# Changing a minibinder against human Disks large homolog 1

The target was the guanylate kinase-like domain of human Disks large homolog 1.

Target sequence: TRPVIILGPMKDRINDDLISEFPDKFGSCVPHTTRPKRDYEVDGRDYHFVTSREQMEKDIQEHKFIEAGQYNNHLYGTSVQSVREVAEKGKHCILDVSGNAIKRLQIAQLYPISIFIKPKSMENIMEMNKRLTEEQARKTFERAMKLEQEFTEHFTAIVQGDTLEDIYNQVKQIIE

Starting binder: SLYQELVDFVKRKGPPMIAFLEYFSKEEKKEILKEQGIEVKSDSEVDNKFFNLMFEIYDKLNQ

The two are predicted to dock like this:
Amino acid sequence: TRPVIILGPMKDRINDDLISEFPDKFGSCVPHTTRPKRDYEVDGRDYHFVTSREQMEKDIQEHKFIEAGQYNNHLYGTSVQSVREVAEKGKHCILDVSGNAIKRLQIAQLYPISIFIKPKSMENIMEMNKRLTEEQARKTFERAMKLEQEFTEHFTAIVQGDTLEDIYNQVKQIIE
Amino acid sequence: SLYQELVDFVKRKGPPMIAFLEYFSKEEKKEILKEQGIEVKSDSEVDNKFFNLMFEIYDKLNQ
């Protein structure tokens, strides 16, 4: 089943709503890290804990990760194989990834459903997220426009709406 | 508060991932780090220190 990538403002709310409403249809993949496992963590549940940093660096170079980075001297990433495993179980993998991951998934023949939430205006953003200052909403709008410009040829759909409920209903219909 | 929003975010999302850094603006990340007494010497340090803070919250929530 095709992975789902939602981009743009309010994506967190839409992702959360999908998982909450349809827990049997949506899943997440387990990321990889070179950070040592804590006692409360479970290998294969919280992360795939990689003991060889060199092996993970090699795997990243070989394009086995749709996204990877280094933080606090440890590597973190989302592997192509982890996404494939969720899809093979018949679930939509909800991916919290950058737009660059769309291209990497397409190369891996995983063909994500990529939905961009296009804000109508800065005011539209502020209405849907009342915690944002005017400056924050302006920056959010500018980032959304740049994201559209960079990745529009890879989007499956673009949605707009005045309310989160309207946007959510459009997203559900596209995924069905 | 912004910090409480971060705590709630980590509760909801689980183990920290790279993409979580994009849910907060640079200014929001800097404000939260400042409120928590975490010194940021340059903008290049913001994401690294913010990611570590998310992990500390995650760690506390699980132990």

Every structure and binding outcome here came from computation rather than experiment.

## Step 1: M17Q, I18P and A19S

Judged against the starting design, M17Q, I18P and A19S conferred slightly improved predicted binding. In the binder's first loop, Gln17 rested on target Pro31, as methionine had. At the start of helix 2, where proline often fits well, Pro18 kept target Tyr71 and Tyr76 but gave up Ala68 and Gly69. Binder Ser19 added a hydrogen bond to the backbone of target Asp96. All three changes were carried forward as the running best.

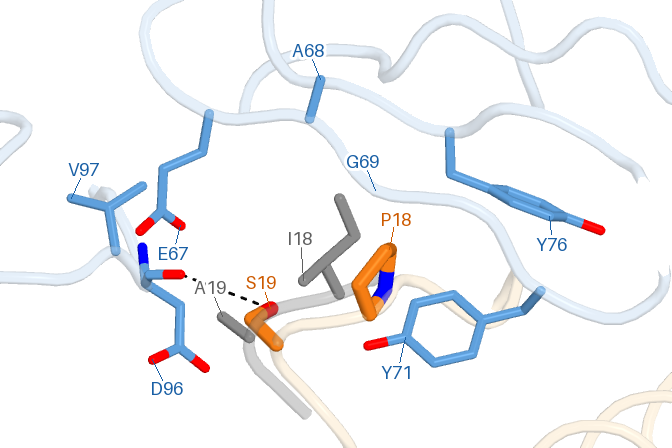
I18P and A19S near target Tyr71, Tyr76 and Asp96, with old side chains gray, new ones orange and target residues blue. Each close-up shows one of several predicted models, with close polar atoms joined by dashes; the text follows the consensus of the predictions, so the two can differ.

## Step 2: P15M

P15M was predicted to leave the binder far less able to bind, and was dropped. The loop's Pro15 had nestled against target Asp46 and Tyr47; with methionine, the binder could not be placed reliably. A long side chain may not have fitted there.

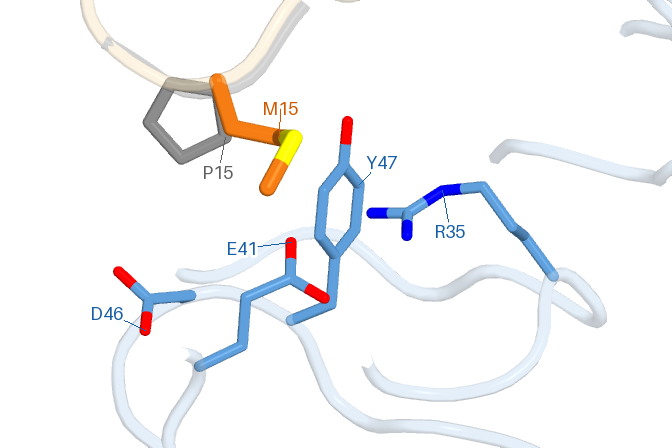
P15M beside target Asp46 and Tyr47.

## Step 3: Q17F, S19R and L21M

As modelled, the Q17F, S19R and L21M variant engaged the target less strongly than the running best did. Binder Phe17 reached additional target residues, Tyr76 and Gly77, while Met21 stayed against target Tyr71. Binder Arg19 formed a salt bridge with target Asp96 but brought its positive charge near target Lys11. That repulsion, or binder Pro18 losing touch with target Tyr71, may have outweighed the gains. None of the changes was kept.

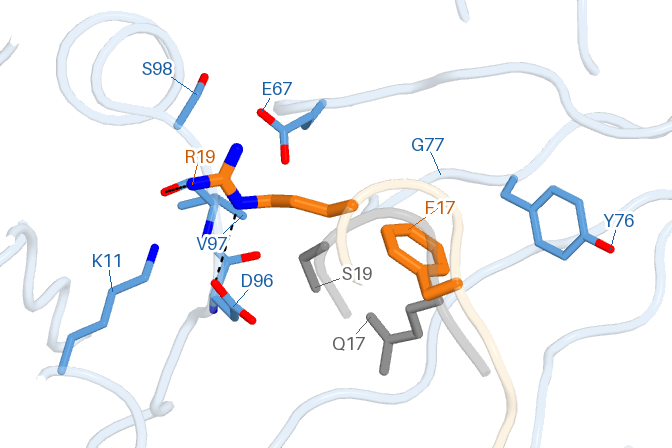
S19R and Q17F with target Lys11, Tyr76, Gly77 and Asp96.

## Step 4: Y23H

Scoring Y23H suggested essentially unchanged predicted binding, so tyrosine stayed. On binder helix 2, Tyr23 had touched target Asp12 and Asp96 and hydrogen-bonded to the latter. Histidine bonded to both, but a few contacts elsewhere disappeared, perhaps cancelling the benefit.

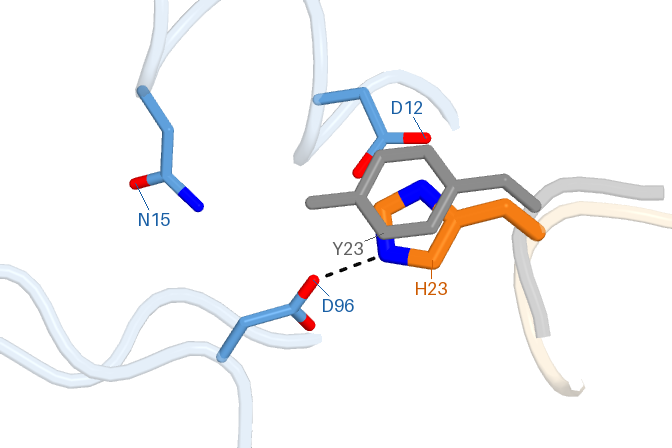
Y23H beside target Asp12 and Asp96.

## Step 5: Q17V, P18L and D59M

Our model estimated that Q17V, P18L and D59M greatly diminished binding, and they were discarded. No dependable complex emerged. On binder helix 4, Asp59 had made a salt bridge to target Arg38 and a hydrogen bond to target Tyr40, roles that methionine suits poorly. The other two changes could also have disturbed the entry into helix 2.

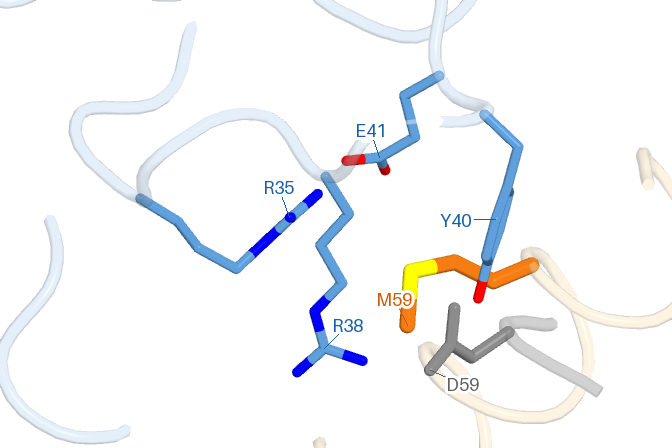
D59M near target Arg38 and Tyr40.

## Step 6: Y23K

Compared with the running best, Y23K made little difference to computed binding and was not adopted. Binder Lys23 replaced tyrosine's hydrogen bond with salt bridges to target Asp12 and Asp96. It also sat near the like-charged target Lys11, and binder Ser19 lost its hydrogen bond, so the exchange may have been even.

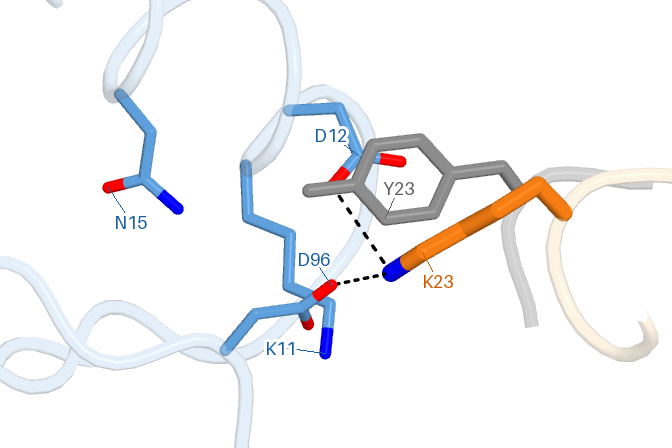
Y23K among target Lys11, Asp12 and Asp96.

## Step 7: Y23R

The Y23R variant was expected to be about as able to bind as the running best. Binder Arg23 paired with target Asp12 but lost tyrosine's contacts with target Asp96. Positive charge here again brought no apparent advantage, and Tyr23 remained.

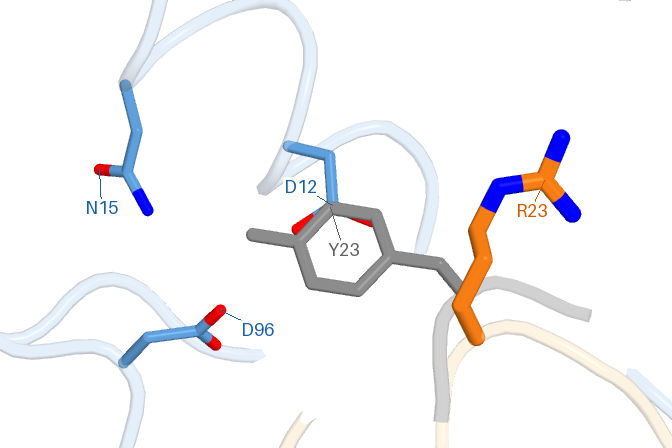
Y23R with target Asp12, Asn15 and Asp96.

## Step 8: P15G, Y23F and N52E

In the prediction, the P15G, Y23F and N52E variant engaged the target about as strongly as the running best, which stayed in place. Binder Gly15 traded proline's packing for a backbone hydrogen bond to target Tyr47. Lacking a hydroxyl, binder Phe23 kept only its contact with target Asp12. On helix 4, Glu52 merely grazed target Asn72, where asparagine had rested. Together, these trades seemed to cost little.

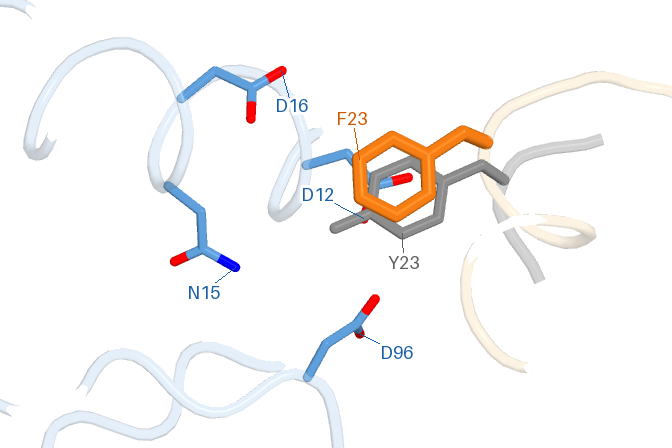
Y23F near target Asp12 and Asp96.

## Step 9: K13H

Scoring K13H suggested poorer predicted binding, and it was set aside. Lys13, on binder helix 1, had formed a salt bridge with target Asp16. Histidine is shorter and mostly neutral, so it probably served this acidic patch less well, though the new complex was too uncertain to confirm that.

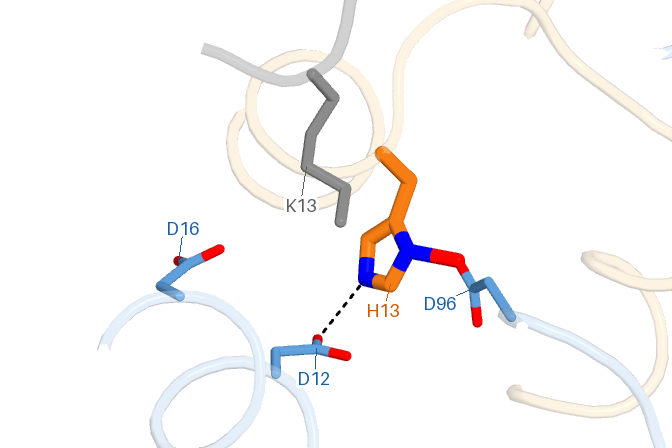
K13H beside target Asp12, Asp16 and Asp96.

## Step 10: Q17M

Our model estimated that Q17M, a return to the starting residue, diminished binding. Methionine touched target Tyr76 and Gly77 as well as Pro31, but the binder shifted. Its Arg12 lost a salt bridge to target Asp16, and its Ser19 lost the bond to target Asp96. As with phenylalanine in step 3, extra hydrophobic contact here seemed to come at a cost elsewhere. Gln17 stayed.

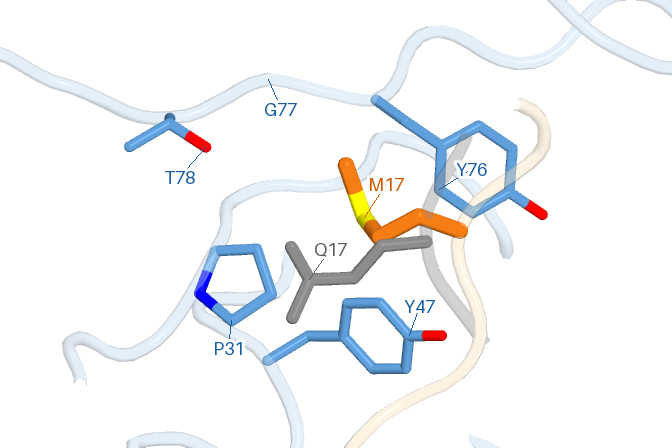
Q17M with target Pro31, Tyr76 and Gly77.

## Step 11: E5Q

Judged against the running best, E5Q conferred improved predicted binding and was carried forward. On binder helix 1, Glu5 had lain against target Arg131 in a salt bridge, whereas the neutral Gln5 only brushed target Arg131 and Gln136. Elsewhere, binder Tyr58 swapped a hydrogen bond to target Asp46 for contact with target Glu41. These contacts did not explain the gain.

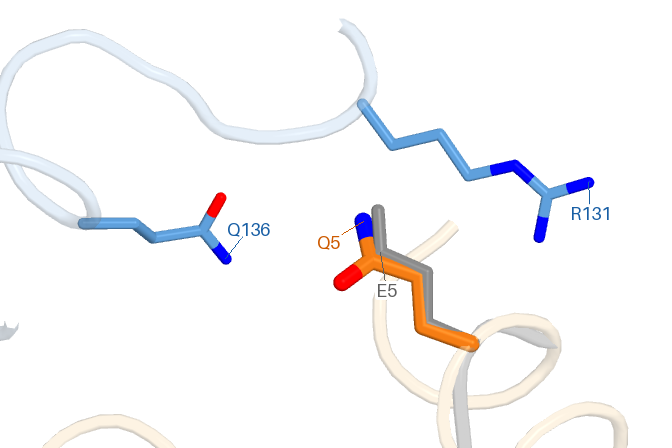
E5Q near target Arg131 and Gln136, with the old binder laid onto the new pose.

## Step 12: P15G, S19P and N62F

P15G, S19P and N62F were predicted to leave the binder about as able to bind, and were not kept. Binder Gly15 again bonded through its backbone to target Tyr47. Pro19 gave up serine's hydrogen bond to target Asp96 but touched target Glu67 and Val97. At the end of binder helix 4, Phe62 leaned on target Tyr40 just as asparagine had.

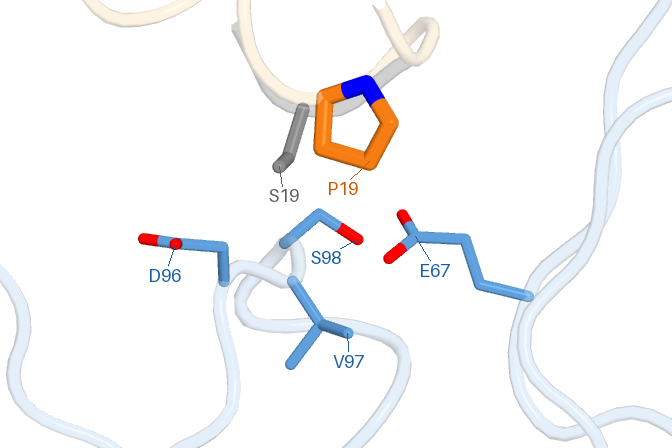
S19P beside target Glu67, Asp96 and Val97.

## Step 13: Q5A, L21I and N48F

As modelled, the Q5A, L21I and N48F variant engaged the target far less strongly than the running best did, and was dropped. Binder Ala5 touched target Arg131, and Ile21 retained target Tyr71. On helix 4, Phe48 could not reproduce asparagine's hydrogen bond to the backbone of target Asn72, but that bond had vanished harmlessly in earlier steps. Binder Phe55 also came away from target Arg35 and Arg38, hinting at a wider disturbance of that helix.

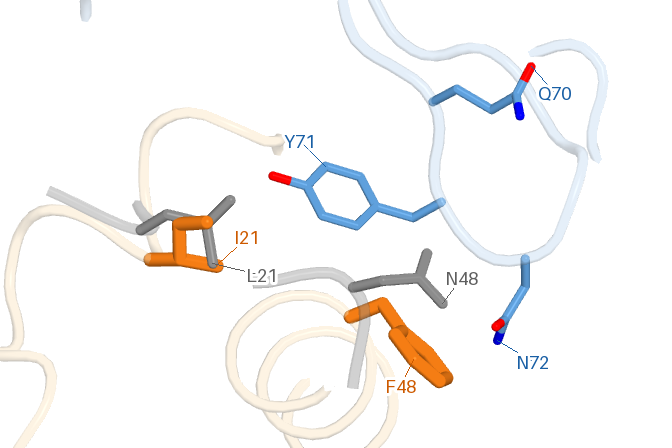
N48F and L21I with target Gln70, Tyr71 and Asn72.

## Step 14: F9L, N52Q and F55E

Scoring F9L, N52Q and F55E suggested far better predicted binding, and all three joined the running best. On binder helix 4, Phe55 had lain against target Arg35 and Arg38. Glutamate formed salt bridges with both and a hydrogen bond to target Tyr76, a natural match for this positive patch.

Binder Leu9, on helix 1, only skimmed target Asp12, like its predecessor, while Gln52 lost asparagine's hydrogen bond to target Asn72. Binder Lys13 also gained a salt bridge to target Asp12. Glu55 offered the most visible explanation, but it was never tested alone.

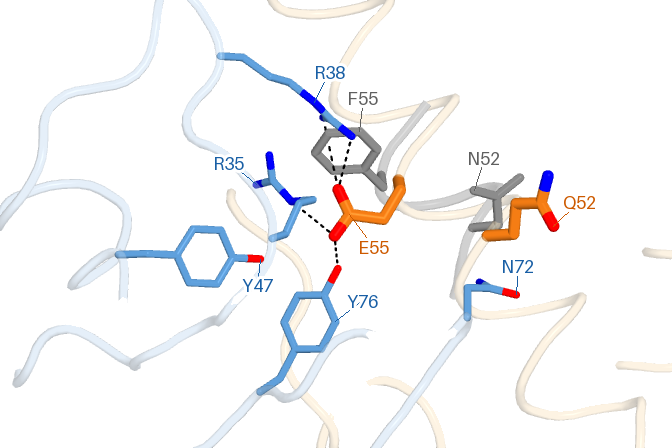
F55E and N52Q with target Arg35, Arg38, Asn72 and Tyr76.

## Step 15: P18I, E55V and K60E

Our model estimated that P18I, E55V and K60E hardly changed binding, so the running best stood. Binder Ile18 added contact with target Ala68, and position 60 on helix 4 had no lasting target contact either way. Val55 lost both salt bridges and the hydrogen bond, while binder Asp59 picked up a bridge to target Arg38. Either the new contacts compensated, or Glu55 mattered less than its interactions implied.

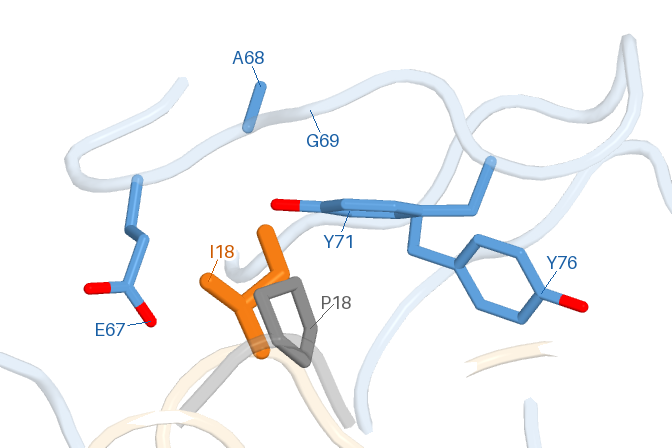
P18I beside target Ala68, Tyr71 and Tyr76.

## Step 16: K13H, P15H and D59F

Relative to the running best, K13H, P15H and D59F conferred sharply diminished predicted binding and were discarded. No trustworthy placement was found. The changes removed the lysine that bridged target Asp12 and Asp96, the proline beside target Asp46 and Tyr47, and the aspartate bonded to target Tyr40. K13H had already hurt alone, and bulk at the other two sites may have added to the damage.

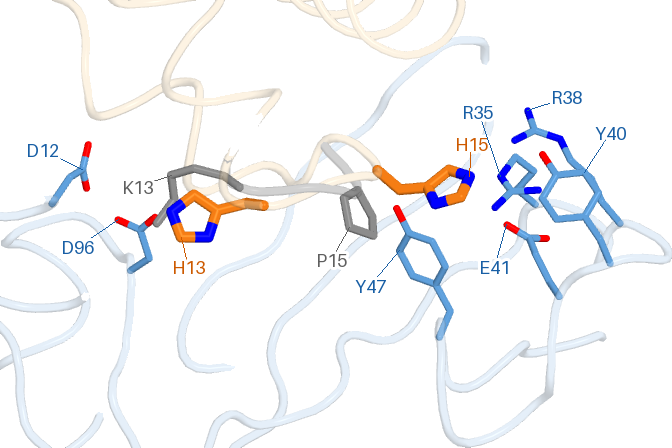
P15H and K13H near target Asp12, Tyr47 and Asp96.

## Step 17: P18I, Y23K and N48D

P18I, Y23K and N48D were expected to leave the binder roughly as able to bind, and were not adopted. Binder Ile18 again reached target Ala68, and Lys23 again bridged target Asp12 and Asp96 while sitting near target Lys11. Binder Asp48, similar in shape to asparagine, preserved a hydrogen bond to the backbone of target Asn72.

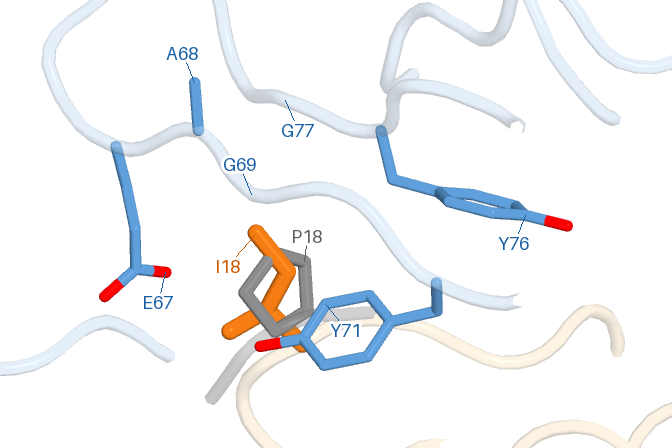
P18I with target Glu67, Ala68, Tyr71 and Tyr76.

## Step 18: P18I, S42D and M54L

In the prediction, the P18I, S42D and M54L variant engaged the target about as strongly as the running best, which was retained. Binder positions 42, in a loop, and 54, on helix 4, made no consistent target contact before or after. Ile18 once more added target Ala68 to proline's contacts without evident benefit.

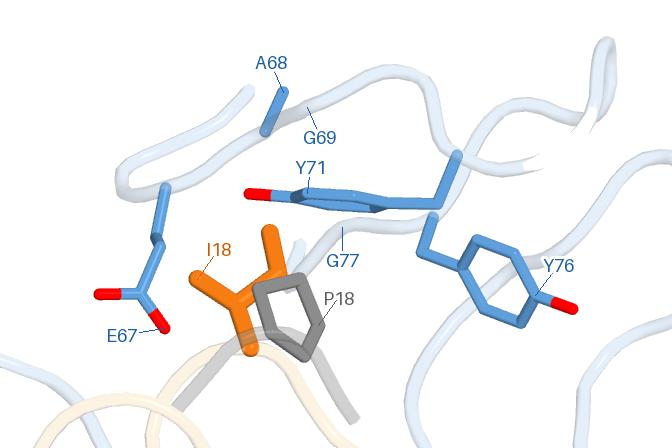
P18I near target Ala68, Gly69, Tyr71 and Tyr76.

## Step 19: K13N, Y58F and N62F

Scoring K13N, Y58F and N62F suggested much poorer predicted binding, and none was kept. The complex was too uncertain to read. Binder Tyr58 and Asn62 had both rested on target Tyr40, and N62F had been tolerated in step 12. Losing Lys13's salt bridges to target Asp12 and Asp96 was a plausible cause, although Y58F could have contributed.

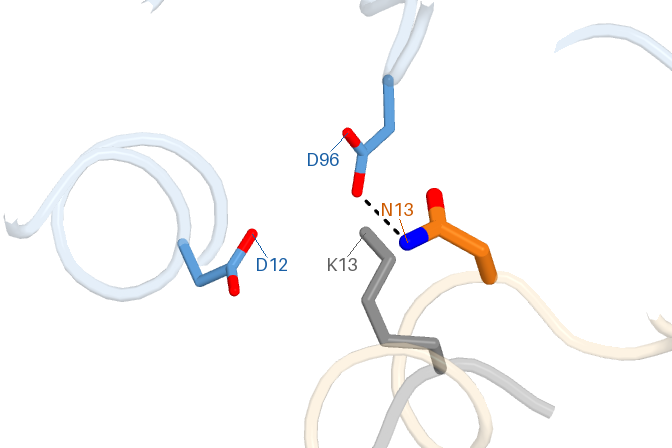
K13N beside target Asp12 and Asp96.

## The final design

The overall best came from step 14 and carried E5Q, F9L, M17Q, I18P, A19S, N52Q and F55E. It was predicted to bind far better than the starting design, with a confidently modelled interface.

Final sequence: SLYQQLVDLVKRKGPPQPSFLEYFSKEEKKEILKEQGIEVKSDSEVDNKFFQLMEEIYDKLNQ

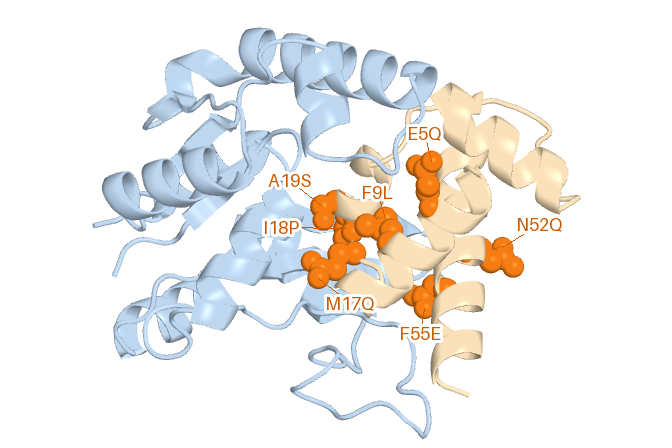
The whole final complex, with the target pale blue, the binder pale orange and side chains that differ from the start as orange spheres.

## What this target wants from a binder

The predictions favored positive charge facing the target's acidic patch. Binder Arg12 and Lys13 paired with target Asp12, Lys13 also reached target Asp96, and every variant that replaced Lys13 fared worse. Facing target Arg35 and Arg38, the best design placed the acidic Glu55 and Asp59. Valine at 55 was tolerated in one combination, whereas both combinations with a large hydrophobic residue at 59 did very poorly.

In the binder's first loop, the predictions favored a compact proline or glycine at 15, beside target Tyr47, and glutamine over methionine at 17. Nonpolar side chains at binder positions 18, 21 and 51 covered target Tyr71 and Tyr76, with proline or isoleucine acceptable at 18. Binder Tyr58 and Asn62 lay against target Tyr40. Glutamine was preferred to glutamate at binder position 5, while position 23 accepted tyrosine, histidine, lysine or arginine about equally.

The predictions argued against removing binder Lys13, adding bulk at 15 or putting a large hydrophobic residue at 17. They also cautioned against choosing a change only because it adds a contact, since such gains often came with losses elsewhere.